# A nanobody against a Hymenobacter AIG2-like protein, mutation by mutation

The surface this nanobody covers is mostly helical, with acidic groups next to aromatic and aliphatic side chains, and a stretch of strand alongside. It belongs to the target, a gamma-glutamylcyclotransferase AIG2-like domain-containing protein from Hymenobacter, possibly shown here as a single domain. All structures and outcomes below are computed predictions, and none comes from an experiment.

Target sequence: MLGHLQFRALSPDEQTAYVFIYGTYLAQRYELEYGINLYHLDTFFCEVWVCQVQSEVVRLRSFTSRQPLLPYAALVRLPAL

Starting nanobody: QVQLVESGGGLVRPGGSLRLSCAASGSTLRIYVFGWYRQAPGKQRELVARILGESIIDYADSVKGRFTISRDNAKNAVYLQMNSLKPEDTAVYYCNARSVRRTLEDYWGQGTQVTVSS

This is the structural model for those sequences.
Amino acid sequence: MLGHLQFRALSPDEQTAYVFIYGTYLAQRYELEYGINLYHLDTFFCEVWVCQVQSEVVRLRSFTSRQPLLPYAALVRLPAL
Amino acid sequence: QVQLVESGGGLVRPGGSLRLSCAASGSTLRIYVFGWYRQAPGKQRELVARILGESIIDYADSVKGRFTISRDNAKNAVYLQMNSLKPEDTAVYYCNARSVRRTLEDYWGQGTQVTVSS
């Protein structure tokens, strides 16, 4: 498993492939026209942002802090890092 | 949209070596993941080796230290060097590629037979 810094050094497409292969899906939320899928990756989390109109991945947001998890707190039990 | 063609299979004695090749053609721009899988008669297909990008590599425990996956991005090709072959390695070996567009998309070759026998 890559650490967060090593993961961030990957290109966006490589990050997307990594998340789909090694990530554990936890939750989904919606924001405007985006569906946002949350994954756990051993020592960090990653959101995969999908444009619902075009069905495309448009953004990845990886993090180790808890604040980005707040929108998900009412939906699922979140693992510790 | 992606075609995968394996080659390099055959009959080899225990302790021998083979090198499998897989050439990808078609819409190959976004292929970031290659893998080799194998299926022996009466068994489920299993992962042998996978490479993501140039450096993220996984091997099945049964082949660690004996098999090496590599890729040549200029040729859109992936290789499996198989050393110290054992009868237990006898199987049909399949090439797999995964592209990143909207999601991960799987593509499979037709397979190549590897037989390790006295």
């Amino acid at each position: 498993m890559l650490g967060h810094l090593q993961f961030r050094a990957l290109s966006p497409d490589e990050q997307t492939a990594y998340v789909f292969i090694y990530g554990t899906y936890l939750a989904q939320r919606y924001e405007l026209e985006y569906g946002i899928n949350l994954y756990h990756l051993d020592t960090f989390f990653c959101e995969v942002w999908v444009c619902q109109v075009q069905s495309e991945v448009v953004r990845l947001r990886s993090f180790t802090s808890r604040q980005p998890l707040l929108p998900y707190a009412a939906l699922v039990r979140l693992p510790a890092l | 949209q992606v075609q995968l063609v394996e080659s390099g299979g055959g009959l080899v004695r225990p302790g021998g070596s083979l090198r499998l090749s897989c050439a990808a053609s078609g819409s190959t721009l976004r292929i970031y993941v290659f893998g080799w899988y194998r299926q022996a008669p009466g068994k489920q297909r299993e992962l042998v080796a996978r490479i993501l990008g140039e450096s993220i590599i996984d091997y099945a425990d049964s082949v660690k230290g004996r098999f090496t996956i590599s890729r040549d991005n200029a040729k859109n090709a992936v290789y499996l060097q198989m050393n110290s072959l054992k009868p237990e390695d006898t199987a049909v070996y399949y090439c797999n590629a995964r592209s990143v567009r909207r999601t991960l998309e799987d593509y499979w070759g037709q397979g190549t037979q590897v037989t390790v026998s006295s």

Numbering runs sequentially along each chain and follows no antibody scheme. Mutations always refer to the binder.

At the start, CDR1 meets target D13 through R30 and Y32, and target I21 through V33. In CDR2, R50, L52, I56 and D58 cover a patch that includes target A17, Y18, I21 and Y22. In CDR3, V100, R102 and L104 reach target T16, A17, F20, I21 and S55. Each round is compared with the baseline, the best design so far.

## Round 1: L52D + I56F + R98I

The calculation strongly disfavors this combination. In the baseline, L52 lies against target E14, A17 and Y18, I56 nestles among target L2, L10, Y18 and Y22, and R98 grazes target I21. The variant has no reliable pose. Placing aspartate in a largely nonpolar site beside a glutamate is a plausible cost, but the three effects cannot be separated.

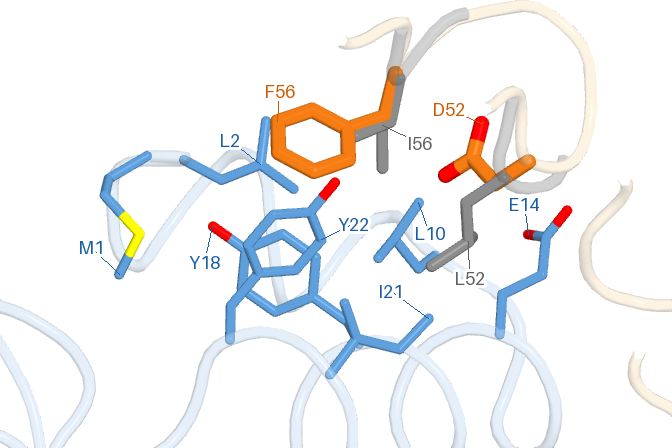
L52D and I56F overlaid on the earlier pose near target E14, Y18 and Y22, with old side chains gray, new ones orange and target residues blue. The close-ups each come from a single predicted structure, whose polar contacts are dashed; the description keeps to bonds found in a majority of the models.

## Round 2: V100M

V100M is predicted to be harmful. The CDR3 valine rests on target T16 and A17, while the methionine variant cannot be placed with confidence. A compact side chain may suit this stretch of helix better than a long, flexible one.

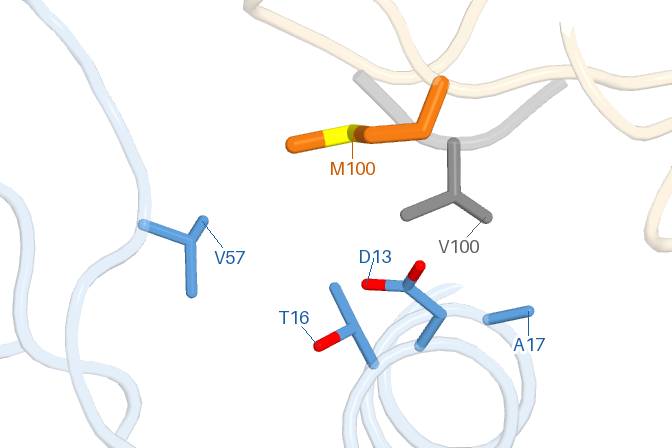
V100M overlaid on the earlier pose, with target D13, T16, A17 and V57.

## Round 3: G53T

This CDR2 mutation is predicted to be harmless but brings no gain, so the baseline stays. Glycine brushes target E14, and threonine lightly touches both E14 and L10. Binder R30 loses its salt bridge to target D13, and binder L52 loses contact with target E14 and A17. The contacts do not explain why these losses cost so little.

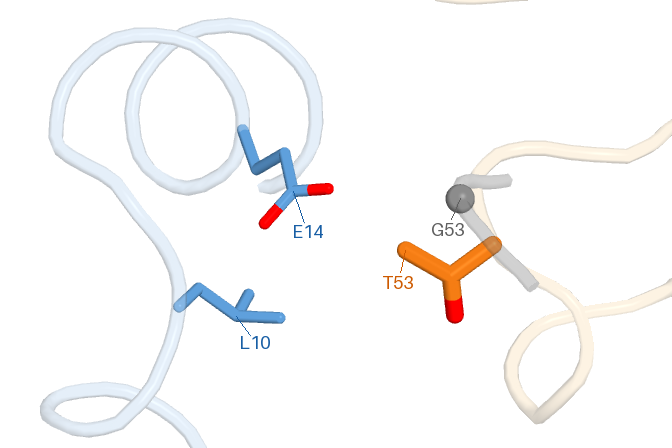
G53T beside target L10 and E14.

## Round 4: Y32R

Y32R is predicted to stabilize the complex and enters the baseline. The CDR1 tyrosine hydrogen-bonds to target D13 and lies against D13 and E14. Arginine stays against D13 and forms a salt bridge with it. Pairing opposite charges at this acidic spot probably outweighs the lost E14 contact.

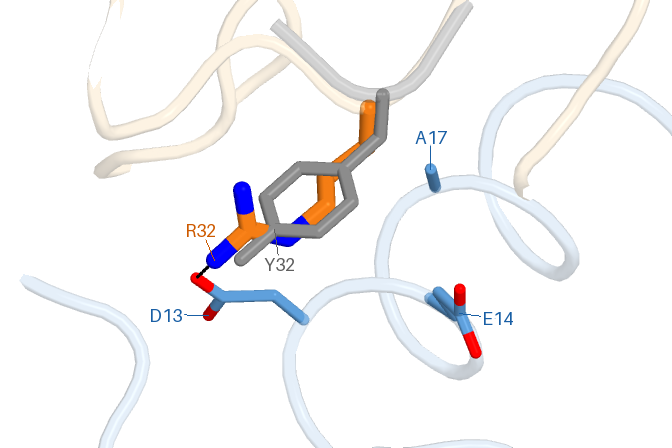
Y32R with target D13, E14 and A17.

## Round 5: V33F + D58E + R102T

A large destabilization is predicted, and no trustworthy pose emerges. In the baseline, V33 touches target I21, D58 hydrogen-bonds to target Y22, and R102 lies along target V50 and S55. One mutation in each CDR disturbs an existing contact, so any of them could be responsible.

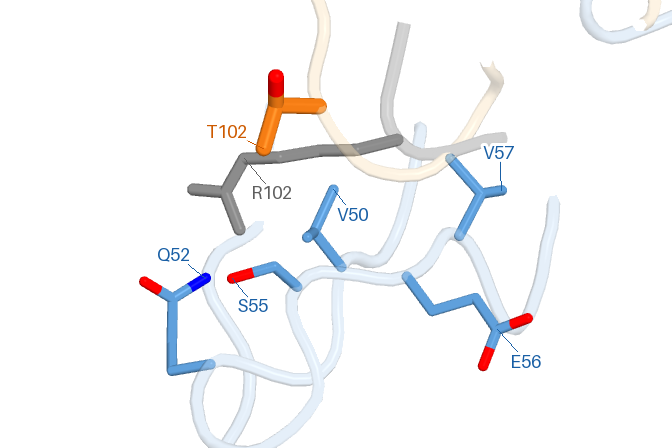
R102T near target V50, S55, E56 and V57.

## Round 6: I56G + R101K

This pair is strongly disfavored by the calculation, which leaves the binder's position uncertain. Glycine removes the side chain that sits among target L2, L10, Y18 and Y22. Lysine preserves the charge of R101, which only skims target E56 and V57. Lost hydrophobic packing is the likelier cause, though it is not isolated.

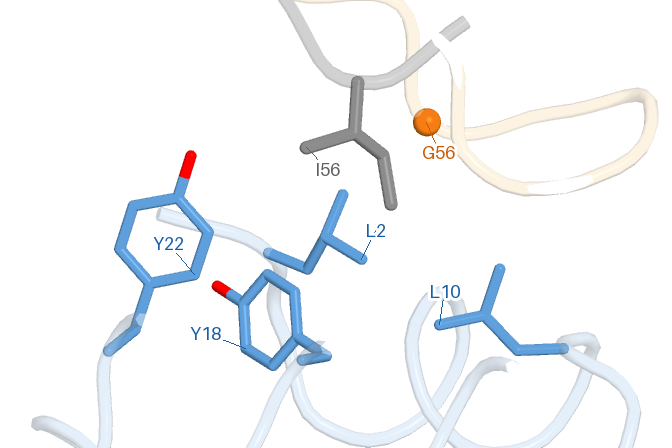
I56G amid target L2, L10, Y18 and Y22.

## Round 7: R30Y + G53A

Together these are predicted to destabilize the complex. R30 forms a salt bridge with target D13, whereas tyrosine finds no lasting partner. Alanine, like glycine, just reaches target E14. Binder V100 gains contact with target F20, but binder L52 loses target E14 and A17, and binder L104 loses A17. Round 3 gives up the same salt bridge harmlessly, so that loss alone is an incomplete explanation.

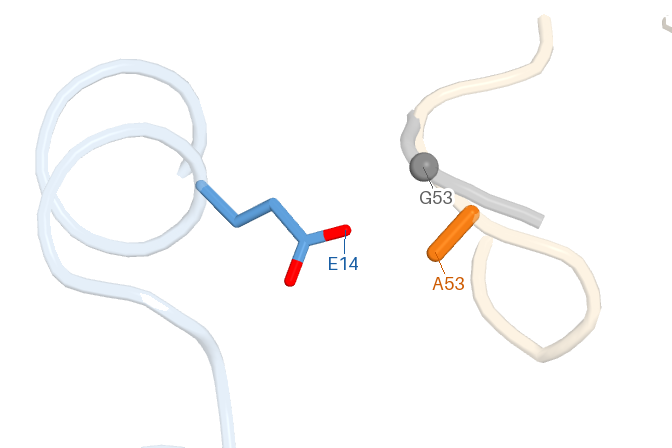
G53A next to target E14.

## Round 8: V100A + R102L

The prediction for this CDR3 pair is severely harmful, with no dependable pose. Alanine shortens a valine that covers target D13, T16 and A17. Leucine replaces the charged side chain lying against target V50 and S55. Alongside round 2, this hints that valine is about the right size at 100, although R102L could account for the drop.

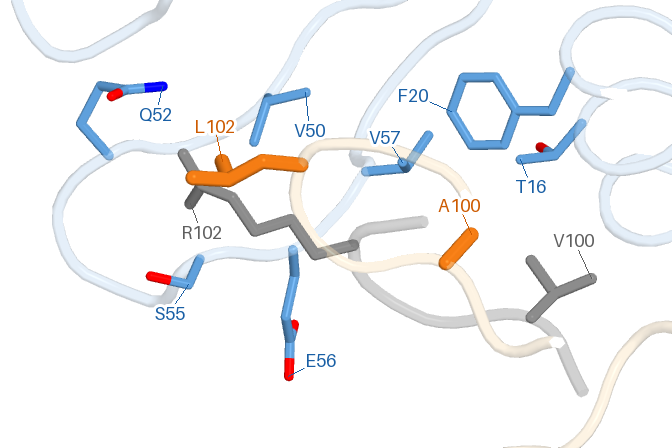
V100A and R102L with target T16, F20, V50, S55 and V57.

## Round 9: R50I + I56M + R101N

These mutations are predicted to destabilize the complex greatly, and the binding mode is unresolved. They shorten the CDR2 arginine touching target I21, put a more flexible chain into the hydrophobic site of I56, and remove a positive charge near target E56. Which change matters most is unknown.

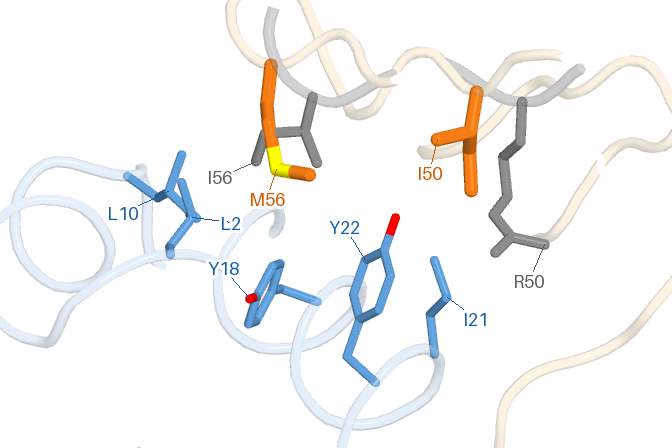
R50I and I56M near target L2, L10, Y18, I21 and Y22.

## Round 10: S55D + R98K + T103L

The calculation favors this set, and all three mutations join the baseline. T103 only grazes target F20, whereas leucine settles against F20 and V50. K98 makes fuller contact with target I21 than arginine does. Binder position 55 has no stable contact before or after.

Binder R102 trades its contact with target S55 for one with E56 and gains a backbone hydrogen bond to target V57, while binder L104 leaves target I21. Better nonpolar coverage and main-chain pairing with the strand probably help, but no single mutation can take the credit.

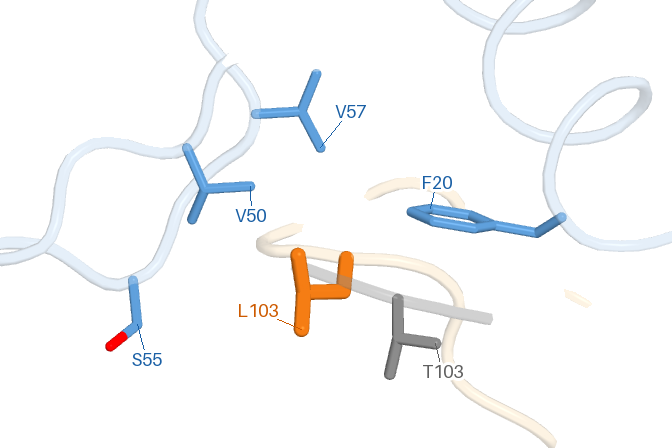
T103L with target F20, V50, S55 and V57.

## Round 11: I31S + V33I + L52F

This trio is predicted to be helpful and is carried forward, with a shift in pose. S31 hydrogen-bonds to target D13, where isoleucine has no persistent contact. I33 extends valine's reach from target I21 to include A17 and F20. F52 covers target D13, E14 and A17, giving up leucine's contact with Y18.

Binder I56 now touches target E14 and I21, and the backbone of binder I57 hydrogen-bonds to target Y22. Binder R30 and R32 both lose their salt bridges to target D13. Broader packing across the helix appears to compensate, so a contact that helps in one pose can be dispensable in another.

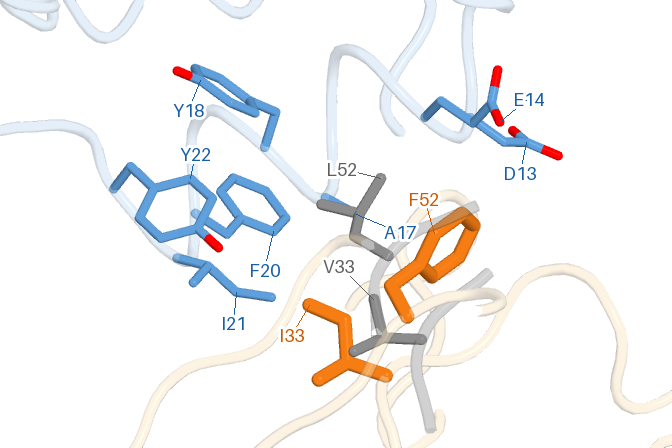
V33I and L52F with target D13, E14, A17, F20 and I21.

## Round 12: S31P + S99N

This pair is heavily disfavored and yields no convincing pose. Proline removes the hydroxyl that bonds to target D13 and restricts the CDR1 backbone. S99 has no steady target partner, though asparagine could alter the shape of CDR3. Either loop might be the source of the penalty.

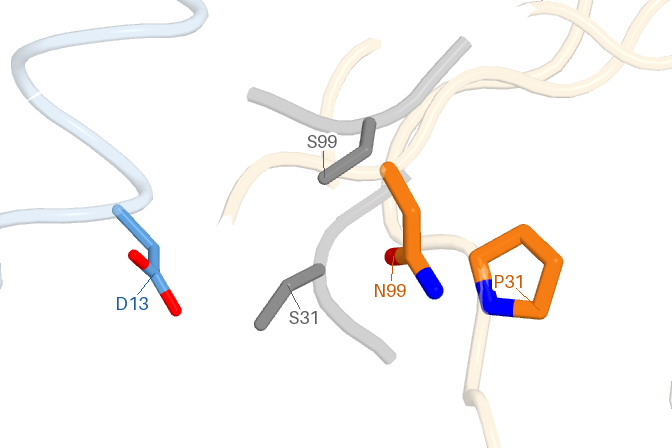
S31P and S99N overlaid on the earlier pose, with target D13.

## Round 13: I57F + R101A + L103A

A major loss of stability is predicted, with the pose left uncertain. In the baseline, all three positions form backbone hydrogen bonds: I57 to target Y22, R101 to target V57, and L103 to target S55. Such bonds can in principle survive substitution, but alanine cannot match leucine's coverage of target F20, V50, S55 and V57. That loss may also loosen the strand pairing.

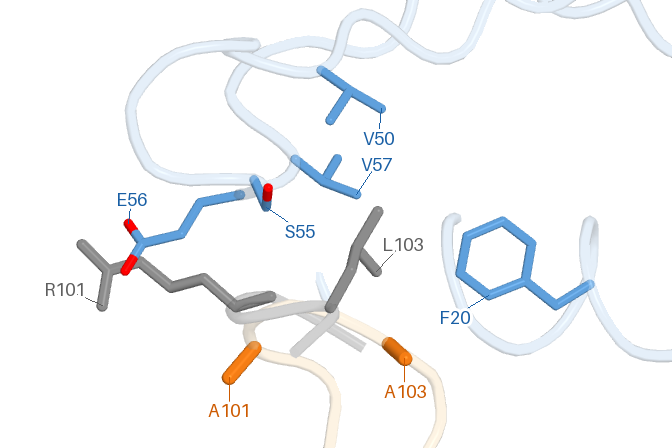
R101A and L103A beside target F20, V50, S55, E56 and V57.

## Round 14: I33Y + I57M + L103Y

This combination is predicted to be very harmful, and the binder adopts a different pose. Y33 touches target I21 and Y22, abandoning A17 and F20. M57 loses the backbone bond to target Y22, and Y103 keeps none of leucine's contacts. The tyrosines may be too bulky for the earlier arrangement.

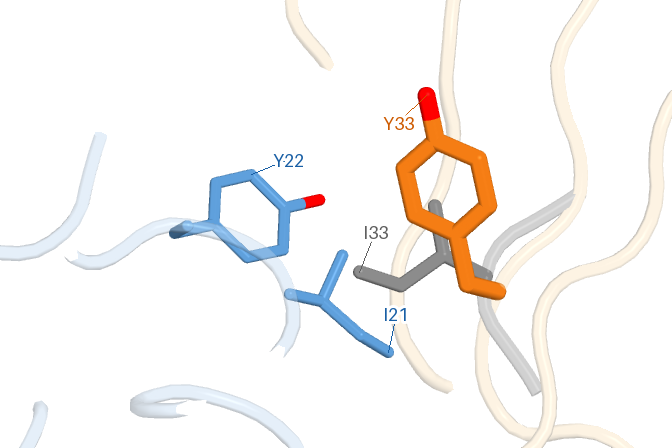
I33Y with target I21 and Y22, the old binder overlaid on the new pose.

## Round 15: K98F

On its own, K98F is predicted to destabilize the complex sharply, and no credible pose is found. This CDR3 lysine has no consistent target contact in the current baseline, so lost contacts do not explain the result. A rigid ring may crowd the interface or distort the loop.

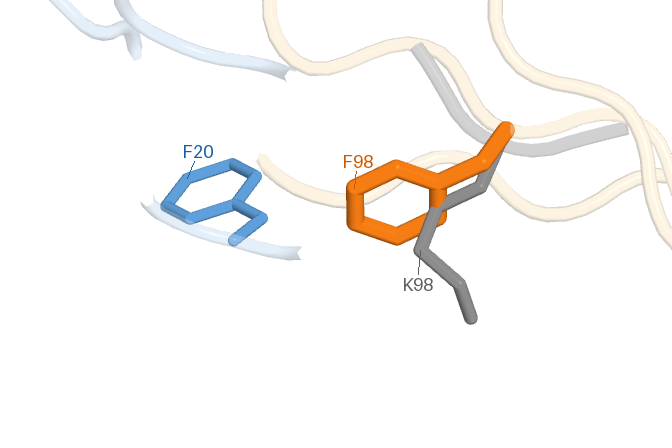
K98F overlaid on the earlier pose near target F20.

## Round 16: L103H

The calculation strongly disfavors histidine here and cannot settle on a pose. Leucine occupies a mostly nonpolar site formed by target F20, V50, S55 and V57. A flat, polar ring probably fits poorly and finds few hydrogen-bond partners.

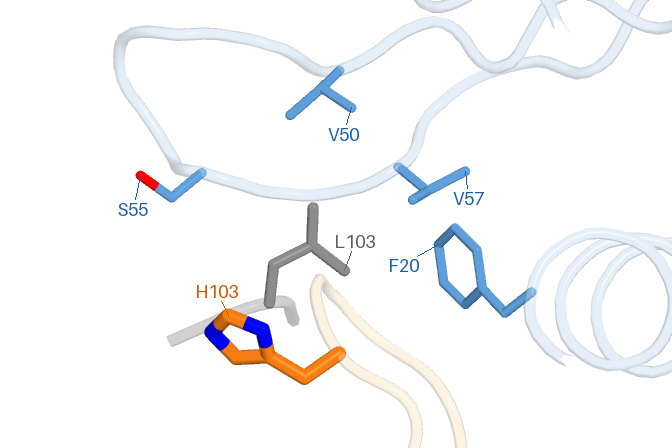
L103H among target F20, V50, S55 and V57.

## Round 17: L103V + E105D

These two CDR3 mutations are predicted to stabilize the complex and are kept. Valine retains contact with target V50 and S55 and the backbone bond to S55, but no longer reaches F20 or V57. Neither acidic residue at 105 engages the target steadily.

Binder K98 now leans on target F20, and binder R102 hydrogen-bonds to the backbone of target Q54. Binder S31 loses its bond to target D13, and binder L104 leaves target S55. Valine's preference for strand conformations may help, although E105D could contribute indirectly.

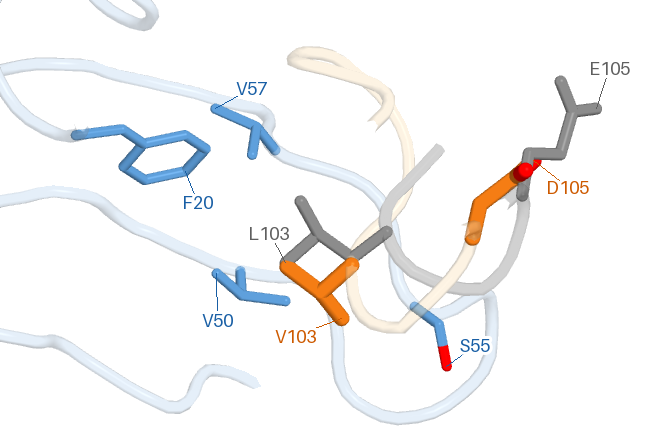
L103V and E105D with target F20, V50, S55 and V57.

## The resulting design

The round 17 design is the best overall, strongly favored over the start and with a confidently predicted interface. It carries I31S + Y32R + V33I + L52F + S55D + R98K + T103V + E105D.

Final nanobody: QVQLVESGGGLVRPGGSLRLSCAASGSTLRSRIFGWYRQAPGKQRELVARIFGEDIIDYADSVKGRFTISRDNAKNAVYLQMNSLKPEDTAVYYCNAKSVRRVLDDYWGQGTQVTVSS

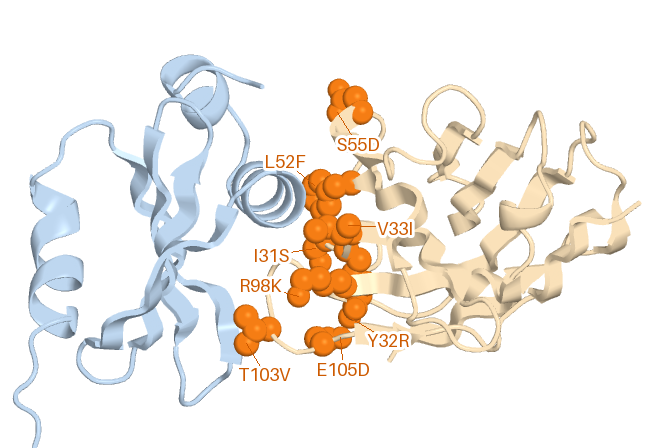
The final complex, with the target pale blue, the binder pale orange and side chains that differ from the start as orange spheres.

## What this target wants from a binder

On the helix, the predictions favor hydrophobic coverage of target A17, F20 and I21. Binder I33, F52 and I56, with a compact valine at 100, provide most of it, helped by the long chains of R50 and K98. Backbone hydrogen bonds link binder R50 to target I21 and binder I57 to target Y22.

Along the strand, they favor main-chain pairing of binder 101 and 103 with target V57 and S55, and a medium-sized aliphatic side chain, valine or leucine, at 103. Positive charges complement the acidic residues: in the final model, binder R101 pairs with target D13 and binder R102 with target E56.

The clearest things to avoid are methionine at 100, phenylalanine at 98 and histidine at 103, each disfavored alone. Aromatics at 33, aspartate at 52 and trimming 56 or 103 to a very small residue also look unfavorable, though that evidence comes only from combined mutations.